# Side-chain requirements of a minibinder against an Impact N-terminal domain-containing protein

The target is an Impact N-terminal domain-containing protein from Metschnikowiaceae.

Target sequence: MRATGQYFRTSLRRLGTITDWYESRIVIDRKSKFQARHVPLSHPDEIPSILQQFLQQHRKLTKSASHPHIIAWRTGDLKEDSKSPAKVKKGIDDQQYKNVQQGFNDNGEKGAGSKLLEHLVQHNIINKLIIVTRWYGGSPLGPSRFRHITNTSFDSLRKAEEDIKGSN

Starting minibinder sequence: QELDEEEFQKFFKRFKSKSALEEFQDFLSDKIEYYEKNGSEGNKELLKKLYFAHQLLWLYIMFYQ

The predicted pose of the binder on its target:
């Protein structure tokens, strides 16, 4: 399933070498393995270059992983008066961010990309590309696979918070 | 393997449009889902080939001109 068809249609943007992927711990369930990573994302046009670097730096994934890069992302600009909005139940994006673009790609794991995007929306994650790798273990997991995808993505995001705190 | 990668690239070039490649990608995704859900030990090697083909196709589509 493709989010919009806009994904990957623009020229590749130039990016410096990515060195911090904020790797989650690996979750294992019935021999399947899941690991998430994320990087900052300013514009969806950066995604092809980011994934090219990801695969170049993780060369074994093309042959070893069943689904090397299930992805979801959201980009947006912080509104100037974002501190003023009252609490609302519906999406916080409408109150804090403008020019929001978002999308996903299942990378062959049906439903996984959209579930991951739902997770990003629910937790107001912005300006990041989430990458989840699955190694299929031989047994179907059913809905549990989505839990592992979202839990590893959260673990990756938390690692970036730990790095920020440690810099002081 | 090396021969498989070159053969897939040659095969993908036969497709007349990006949308035709995307339809084939959907077909591969459906086959992967089927064999993951209904698979046995006998499907292990087939799944490995499907994952590899799907990944190569995904990359080809990403950089399609």
């Amino acid at each position: 399933m493709r989010a919009t068809g806009q994904y990957f249609r623009t020229s590749l943007r130039r990016l410096g070498t990515i060195t911090d992927w904020y790797e989650s711990r690996i979750v294992i369930d019935r021999k399947s393995k899941f690991q998430a990573r994320h990087v900052p994302l300013s514009h969806p046009d950066e995604i092809p270059s980011i994934l090219q670097q990801f695969l170049q730096q993780h060369r074994k994934l093309t042959k070893s992983a069943s689904h090397p890069h299930i992805i979801a992302w959201r980009t947006g600009d912080l509104k100037e008066d974002s501190k003023s909005p009252a609490k609302v139940k519906k999406g916080i994006d409408d109150q804090q961010y403008k020019n929001v673009q978002q999308g996903f790609n299942d990378n062959g794991e049906k439903g996984a990309g959209s579930k991951l995007l739902e997770h990003l929306v629910q937790h107001n994650i912005i300006n990041k590309l989430i990458i989840v790798t699955r190694w299929y273990g031989g047994s179907p997991l059913g809905p549990s696979r989505f839990r592992h995808i979202t839990n590893t993505s959260f673990d990756s995001l938390r690692k970036a918070e730990e790095d920020i705190k440690g810099s002081n | 393997q090396e021969l498989d990668e070159e053969e897939f690239q040659k095969f993908f070039k036969r497709f007349k449009s990006k949308s035709a490649l995307e339809e084939f990608q959907d077909f591969l995704s459906d086959k992967i889902e089927y064999y993951e859900k209904n698979g046995s030990e006998g499907n292990k090697e087939l799944l490995k080939k499907l994952y590899f083909a799907h990944q190569l196709l995904w990359l080809y589509i990403m950089f399609y001109q």

All structures and outcomes described here are predictions computed from a structural model, and none has been verified by measurement.

## The acidic face of helix 2

The first variant introduces Q25K and E33T into the binder's second helix. The pair is predicted to be unfavorable for binding relative to the starting design, which remains the reference, meaning the best design so far and the basis of each new variant. Binder position 25 has no lasting contact with the target as either glutamine or lysine. Binder E33 lies against target K110, and threonine keeps that contact but removes a negative charge from beside the lysine. Elsewhere, binder F52 parts from target T62. Both mutations make the binder more positive, which may suit the surroundings of K110 poorly, but their effects cannot be separated.

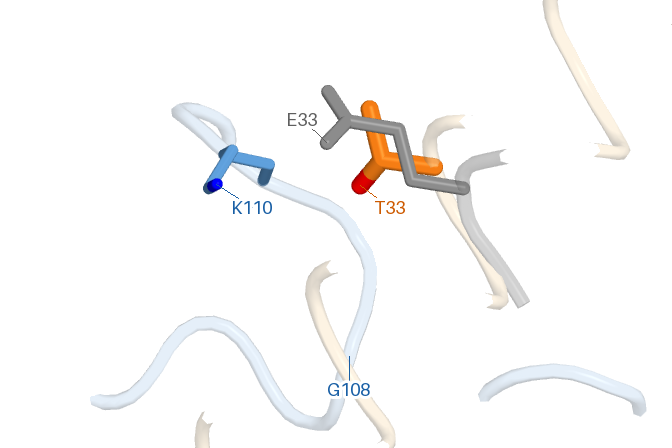
Binder mutation E33T beside target G108 and K110, with the old side chain in gray, the new one in orange and the target's residues in blue. In every panel, a dashed line is a polar contact in that particular model; the text goes by what most predictions agree on, which may be fewer bonds.

Following E36D and M62E, the modelled complex is far less stable, and neither mutation is kept. In the reference, binder E36 hydrogen-bonds to target H67 and engages target Y136 through both packing and a backbone hydrogen bond, despite the like charge of target E109 nearby. Binder M62, in helix 3, rests against target P48. The variant cannot be placed reliably on the target, so its contacts are unknown. Aspartate, one methylene shorter than glutamate, may fail to reach H67, while glutamate at position 62 brings a charge to a nonpolar contact. Either could account for the loss.

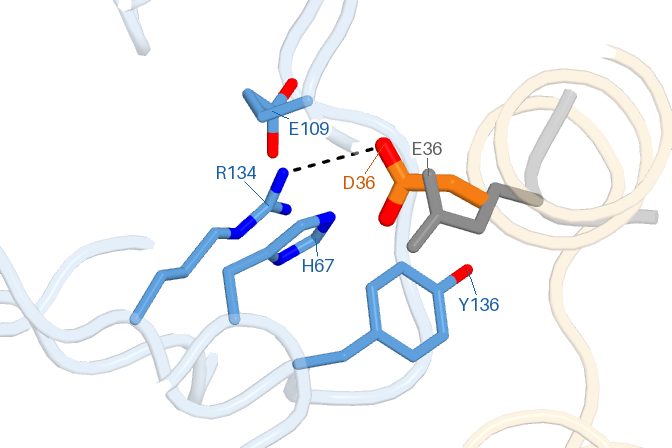
Binder mutation E36D with target H67, E109, R134 and Y136.

## The C-terminal end of helix 3

Together, the L59F and F63Y mutations compromise predicted affinity for the target, and the reference stands. Binder L59 only grazes target L55, whereas the larger phenylalanine settles against it. Binder F63 lies against target P48 and Q52, and tyrosine exchanges this packing for a hydrogen bond to Q52. The binder also shifts, and its F52 loses contact with target T62. The new interactions apparently fail to compensate for the disturbed packing, although neither mutation can be blamed individually.

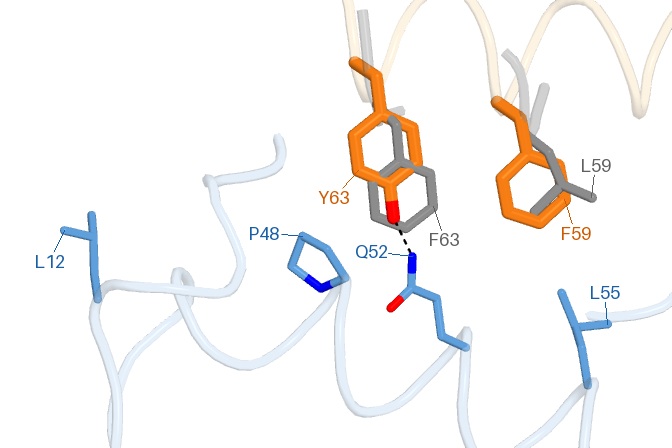
Binder mutations L59F and F63Y with target L12, P48, Q52 and L55.

According to the structural model, I61E decreases binding to the target, so isoleucine is retained. Neither side chain makes a persistent contact with the target, yet the binder moves: its Q55 no longer nestles against target P68 and H69, and its F52 leaves target T62. The effect therefore seems indirect. A charge in place of a hydrophobic side chain may alter how helix 3 sits against the rest of the binder, and hence how it meets the target.

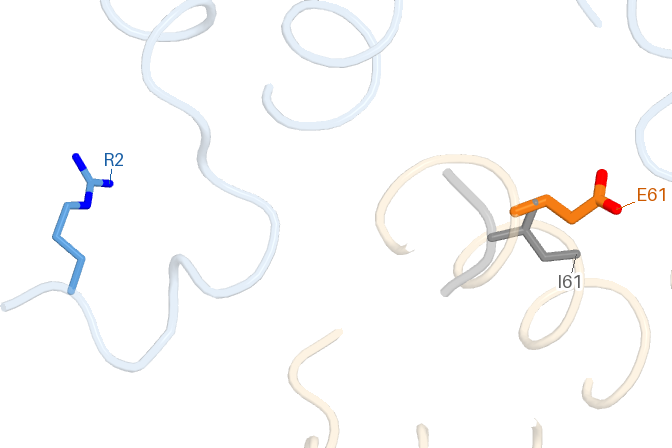
Binder mutation I61E with target R2.

The predicted affinity of the L59T variant is about the same as that of the reference, and the mutation is not adopted. The shorter, more polar threonine gives up the leucine's marginal contact with target L55. Binder F52 and Q55 lose their packing with target T62 and P68, respectively, and the hydrogen bond from binder W58 to target N105 disappears. That all of these can go at no evident cost suggests that none is essential.

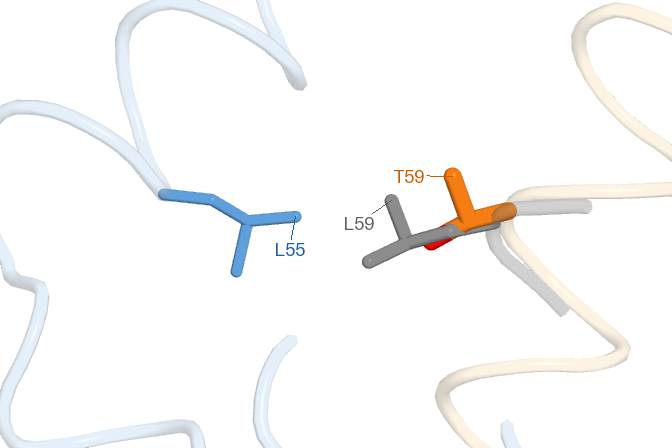
Binder mutation L59T beside target L55.

The F63W variant is expected to bind roughly on par with the reference, which is again left unchanged. The binder's phenylalanine contacts both P48 and Q52 of the target, while the bulkier tryptophan keeps only Q52. Binder W58 also loses its hydrogen bond and its packing with target N105. This end of the helix appears to have room for a larger aromatic ring without profiting from it.

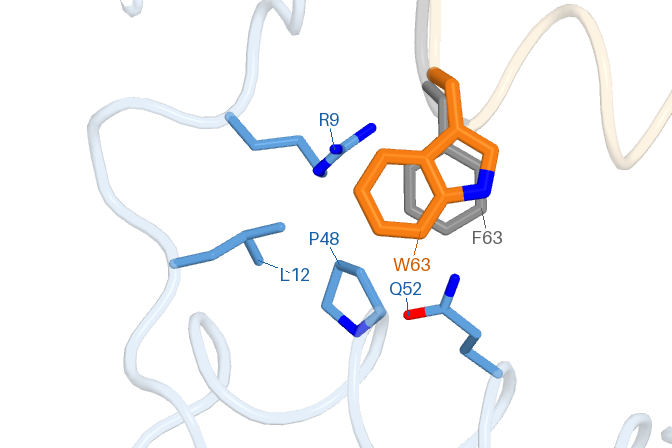
Binder mutation F63W with target R9, L12, P48 and Q52.

## Helix 2 and the target's loops

The single mutation E36V is predicted to be highly unfavorable for binding and is discarded. No dependable arrangement of the complex emerges. Valine is short, nonpolar and branched at the β-carbon, so it cannot reproduce the glutamate's hydrogen bond to target H67, and it is less suited to a helix. It also removes the like-charge pairing with target E109, but any relief is apparently small beside the loss of the interactions with target H67 and Y136.

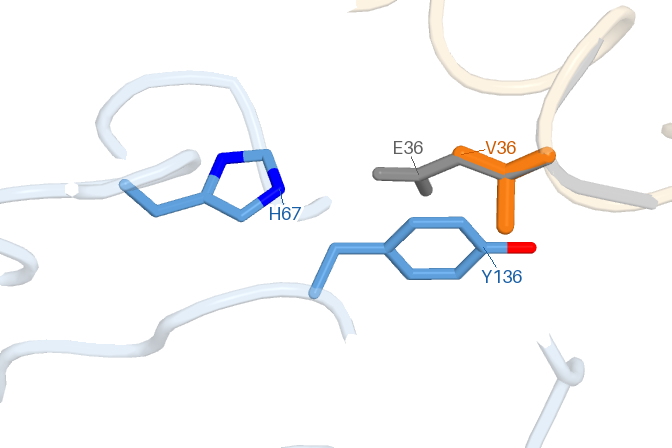
Binder mutation E36V, superimposed on the reference pose, with target H67 and Y136.

With E36A and I61A, the computed complex is much less stable, and both mutations are dropped. The binder again has no well-defined position on the target. Binder I61 has no regular target contact to lose, although an indirect contribution remains possible. Alanine favors helices, so poor helix formation is an unlikely common explanation for the results at position 36. Aspartate, valine and alanine all lack the glutamate's combination of length and a hydrogen-bonding tip, which is plausibly what target H67 and Y136 require.

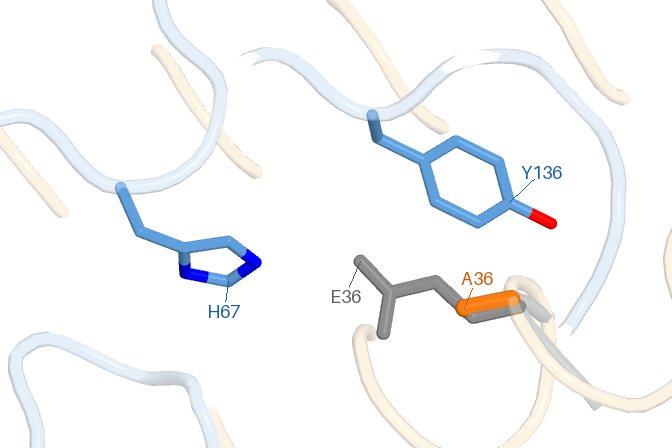
Binder mutation E36A, overlaid on the reference pose, beside target H67 and Y136.

The S29D mutation severely compromises predicted affinity, and serine stays. In the reference, binder S29 makes only glancing contact with target G108 and K110, while the variant yields no trustworthy binding mode. An acid near a lysine might seem attractive, but aspartate is larger than serine and costly to strip of water. A likely reading is that the helix passes too close to the target loop at G108 to accommodate a carboxylate. A light contact need not mark a permissive position.

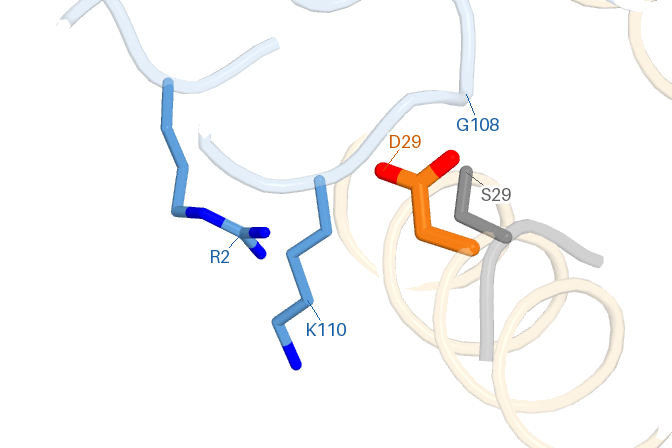
Binder mutation S29D with target R2, G108 and K110.

In the model, K37N increases binding to the target, and this variant becomes the reference. The binder's lysine has no consistent partner on the target, and the asparagine merely brushes target P140. So faint a contact does not explain the gain. Removing a long, positively charged side chain next to binder E36 may help this part of the helix settle, but that is conjecture.

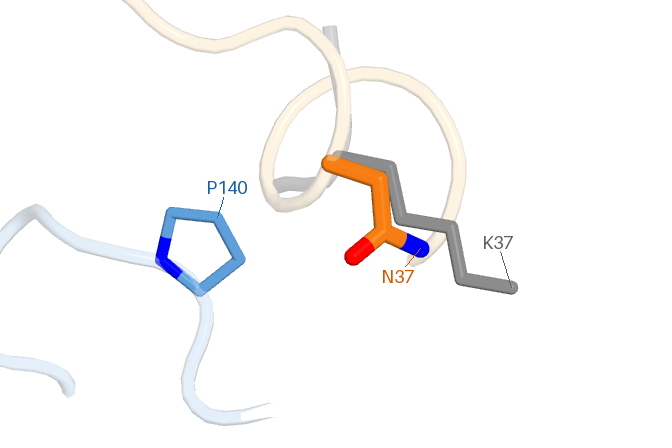
Binder mutation K37N beside target P140.

## The binding face of helix 3

With Y51L and H54S added to the K37N reference, predicted affinity is far lower, and the pair is not carried forward. Beforehand, binder Y51 lies against target S66 and Y136, and binder H54 against target N107 and G108. Afterwards, the placement of the binder is too uncertain for contacts to be assigned. Two rings that meet the target's loops have been replaced by smaller side chains, probably leaving the surfaces poorly matched, but this variant alone cannot show which replacement matters.

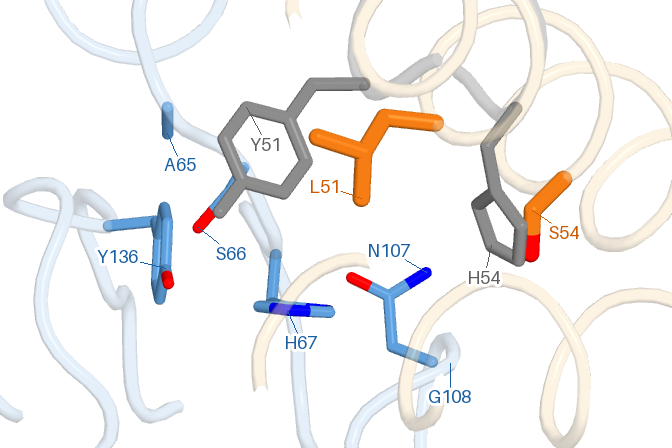
Binder mutations Y51L and H54S with target S66, H67, N107, G108 and Y136.

The Q55L variant is expected to bind much more weakly than the reference and is rejected. Binder Q55 fits against target T62, P68 and H69, and forms a hydrogen bond to H69. With leucine, the model finds no convincing way to dock the binder. Leucine offers comparable bulk but branches earlier and has no polar group, so either its shape or the missing hydrogen bond could be responsible.

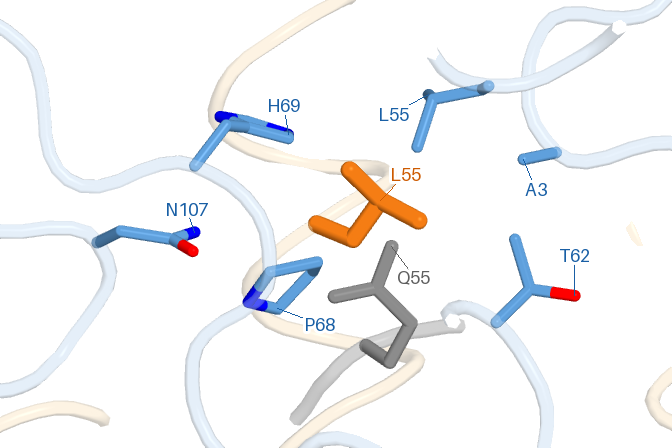
Binder mutation Q55L with target L55, T62, P68, H69 and N107.

At the same position, Q55M is computed to be strongly unfavorable for binding, so glutamine remains. The geometry of the complex is again unresolved. Methionine is unbranched and flexible, and should follow the glutamine's path past target T62 and P68 more easily than leucine. The similar outcomes suggest that the polar amide, which can hydrogen-bond to target H69, matters more than shape alone.

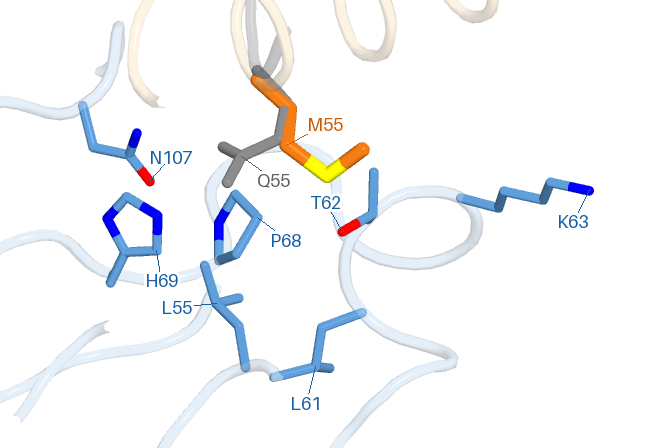
Binder mutation Q55M, placed on the reference pose, with target residues including T62, P68, H69 and N107.

Following W58F, the predicted complex is more stable, and the mutation joins K37N in a new reference. Tryptophan and phenylalanine both sit against target L51, H69 and N105. The tryptophan's hydrogen bond to N105 is already absent in the K37N design, so little is sacrificed with the indole nitrogen. Binder M62 gains contact with target L51, while binder Y51 loses its packing with target Y136, and binder F52 and Q55 lose theirs with target T62. The smaller ring may let the helix seat more closely around target L51, outweighing the contacts given up.

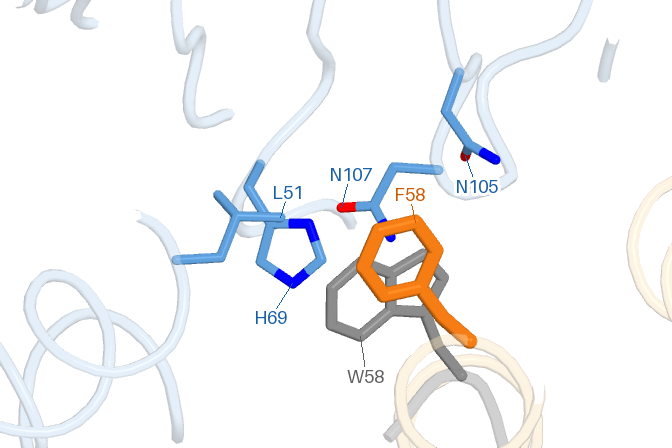
Binder mutation W58F with target L51, H69, N105 and N107.

The H54S and Y60S mutations together boost predicted affinity, and both enter the reference. Where binder H54 presses against target N107 and G108, serine only skims them, and binder position 60 has no sustained target contact before or after. The new interactions appear on helix 2: binder Q25 hydrogen-bonds to target N105, binder S29 closes against target G108, and binder E33 forms a salt bridge with target R145. Meanwhile, binder L47 loosens from target Y136 and binder M62 leaves target P48. A smaller residue at position 54 may allow helix 2 to approach the target, though a contribution from Y60S cannot be excluded. The result also points to Y51L as the likelier cause of the earlier loss with H54S, with the caveat that the surrounding sequence differs.

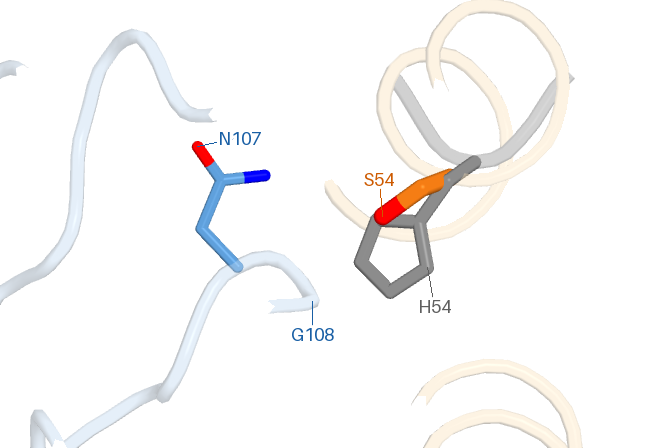
Binder mutation H54S beside target N107 and G108.

According to the model, L47F with M62N greatly decreases binding, and neither is retained. In the reference, binder L47 is at the edge of contact with target Y136, and binder M62 lies against target L51 and N105. The variant has no credible bound orientation. Phenylalanine may crowd Y136, while the short, polar asparagine is a poor substitute for methionine against a leucine. Both variants with a polar residue at position 62 fare badly, which suggests a hydrophobic requirement, although each carries a second mutation.

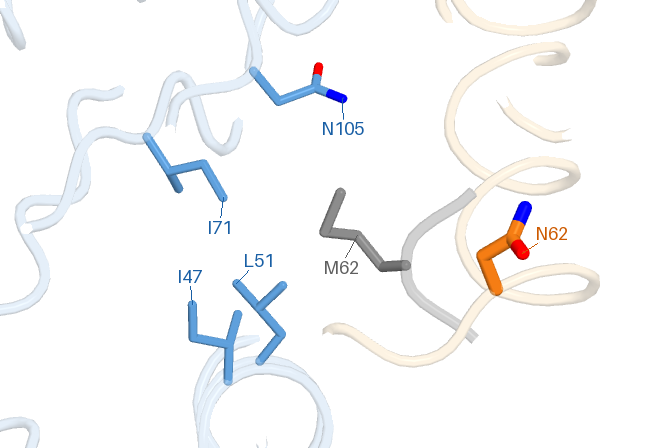
Binder mutation M62N, superimposed on the reference pose, with target I47, L51, I71 and N105.

## The interface as a whole

The best design carries K37N, H54S, W58F and Y60S. It is predicted to bind far better than the starting design, and its interface is modelled with confidence.

Final minibinder sequence: QELDEEEFQKFFKRFKSKSALEEFQDFLSDKIEYYENNGSEGNKELLKKLYFASQLLFLSIMFYQ

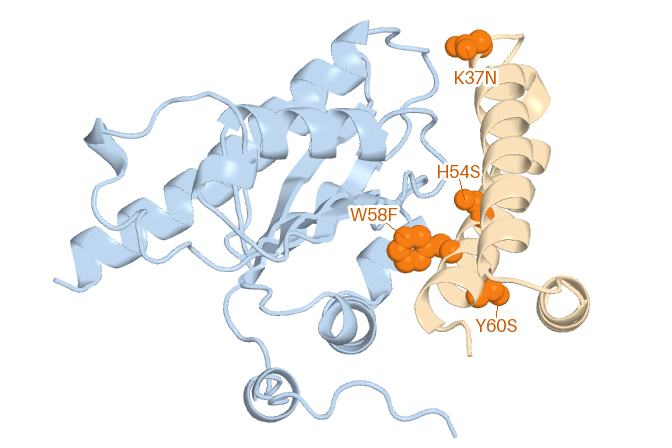
The whole final complex, with the target in pale blue, the binder in pale orange and the side chains that differ from the start as orange spheres.

Along helix 2, the predictions favor a polar, largely acidic surface. Binder E36 reaches target H67 and Y136, binder D30 and E33 form salt bridges with target K110 and R145, respectively, and binder Q25 hydrogen-bonds to target N105. Position 29 appears to need a small, neutral residue against target G108, and asparagine is preferred to lysine at position 37. Just beyond this helix, binder S40 hydrogen-bonds to target Y136 and the backbone of target G138.

Along helix 3, they favor aromatic and hydrophobic side chains of suitable size. Binder Y51 meets target S66 and H67, and phenylalanine is preferred to tryptophan at position 58, amid target L51, H69, I71, N105 and N107. Binder M62 covers target L51 and N105, while the more tolerant L59 and F63 meet target L55, P48 and Q52. Serines at binder positions 54 and 60 are favored as a pair. Glutamine remains the safer choice at binder position 55, even though it is not among the steady contacts of the final interface.

The predictions most clearly disfavor shortening binder E36 or making it nonpolar, replacing Q55 with a hydrophobic residue, and placing an acid at position 29 or 61. On the weaker evidence of paired mutations, they also argue against removing the ring of Y51 or making position 62 polar.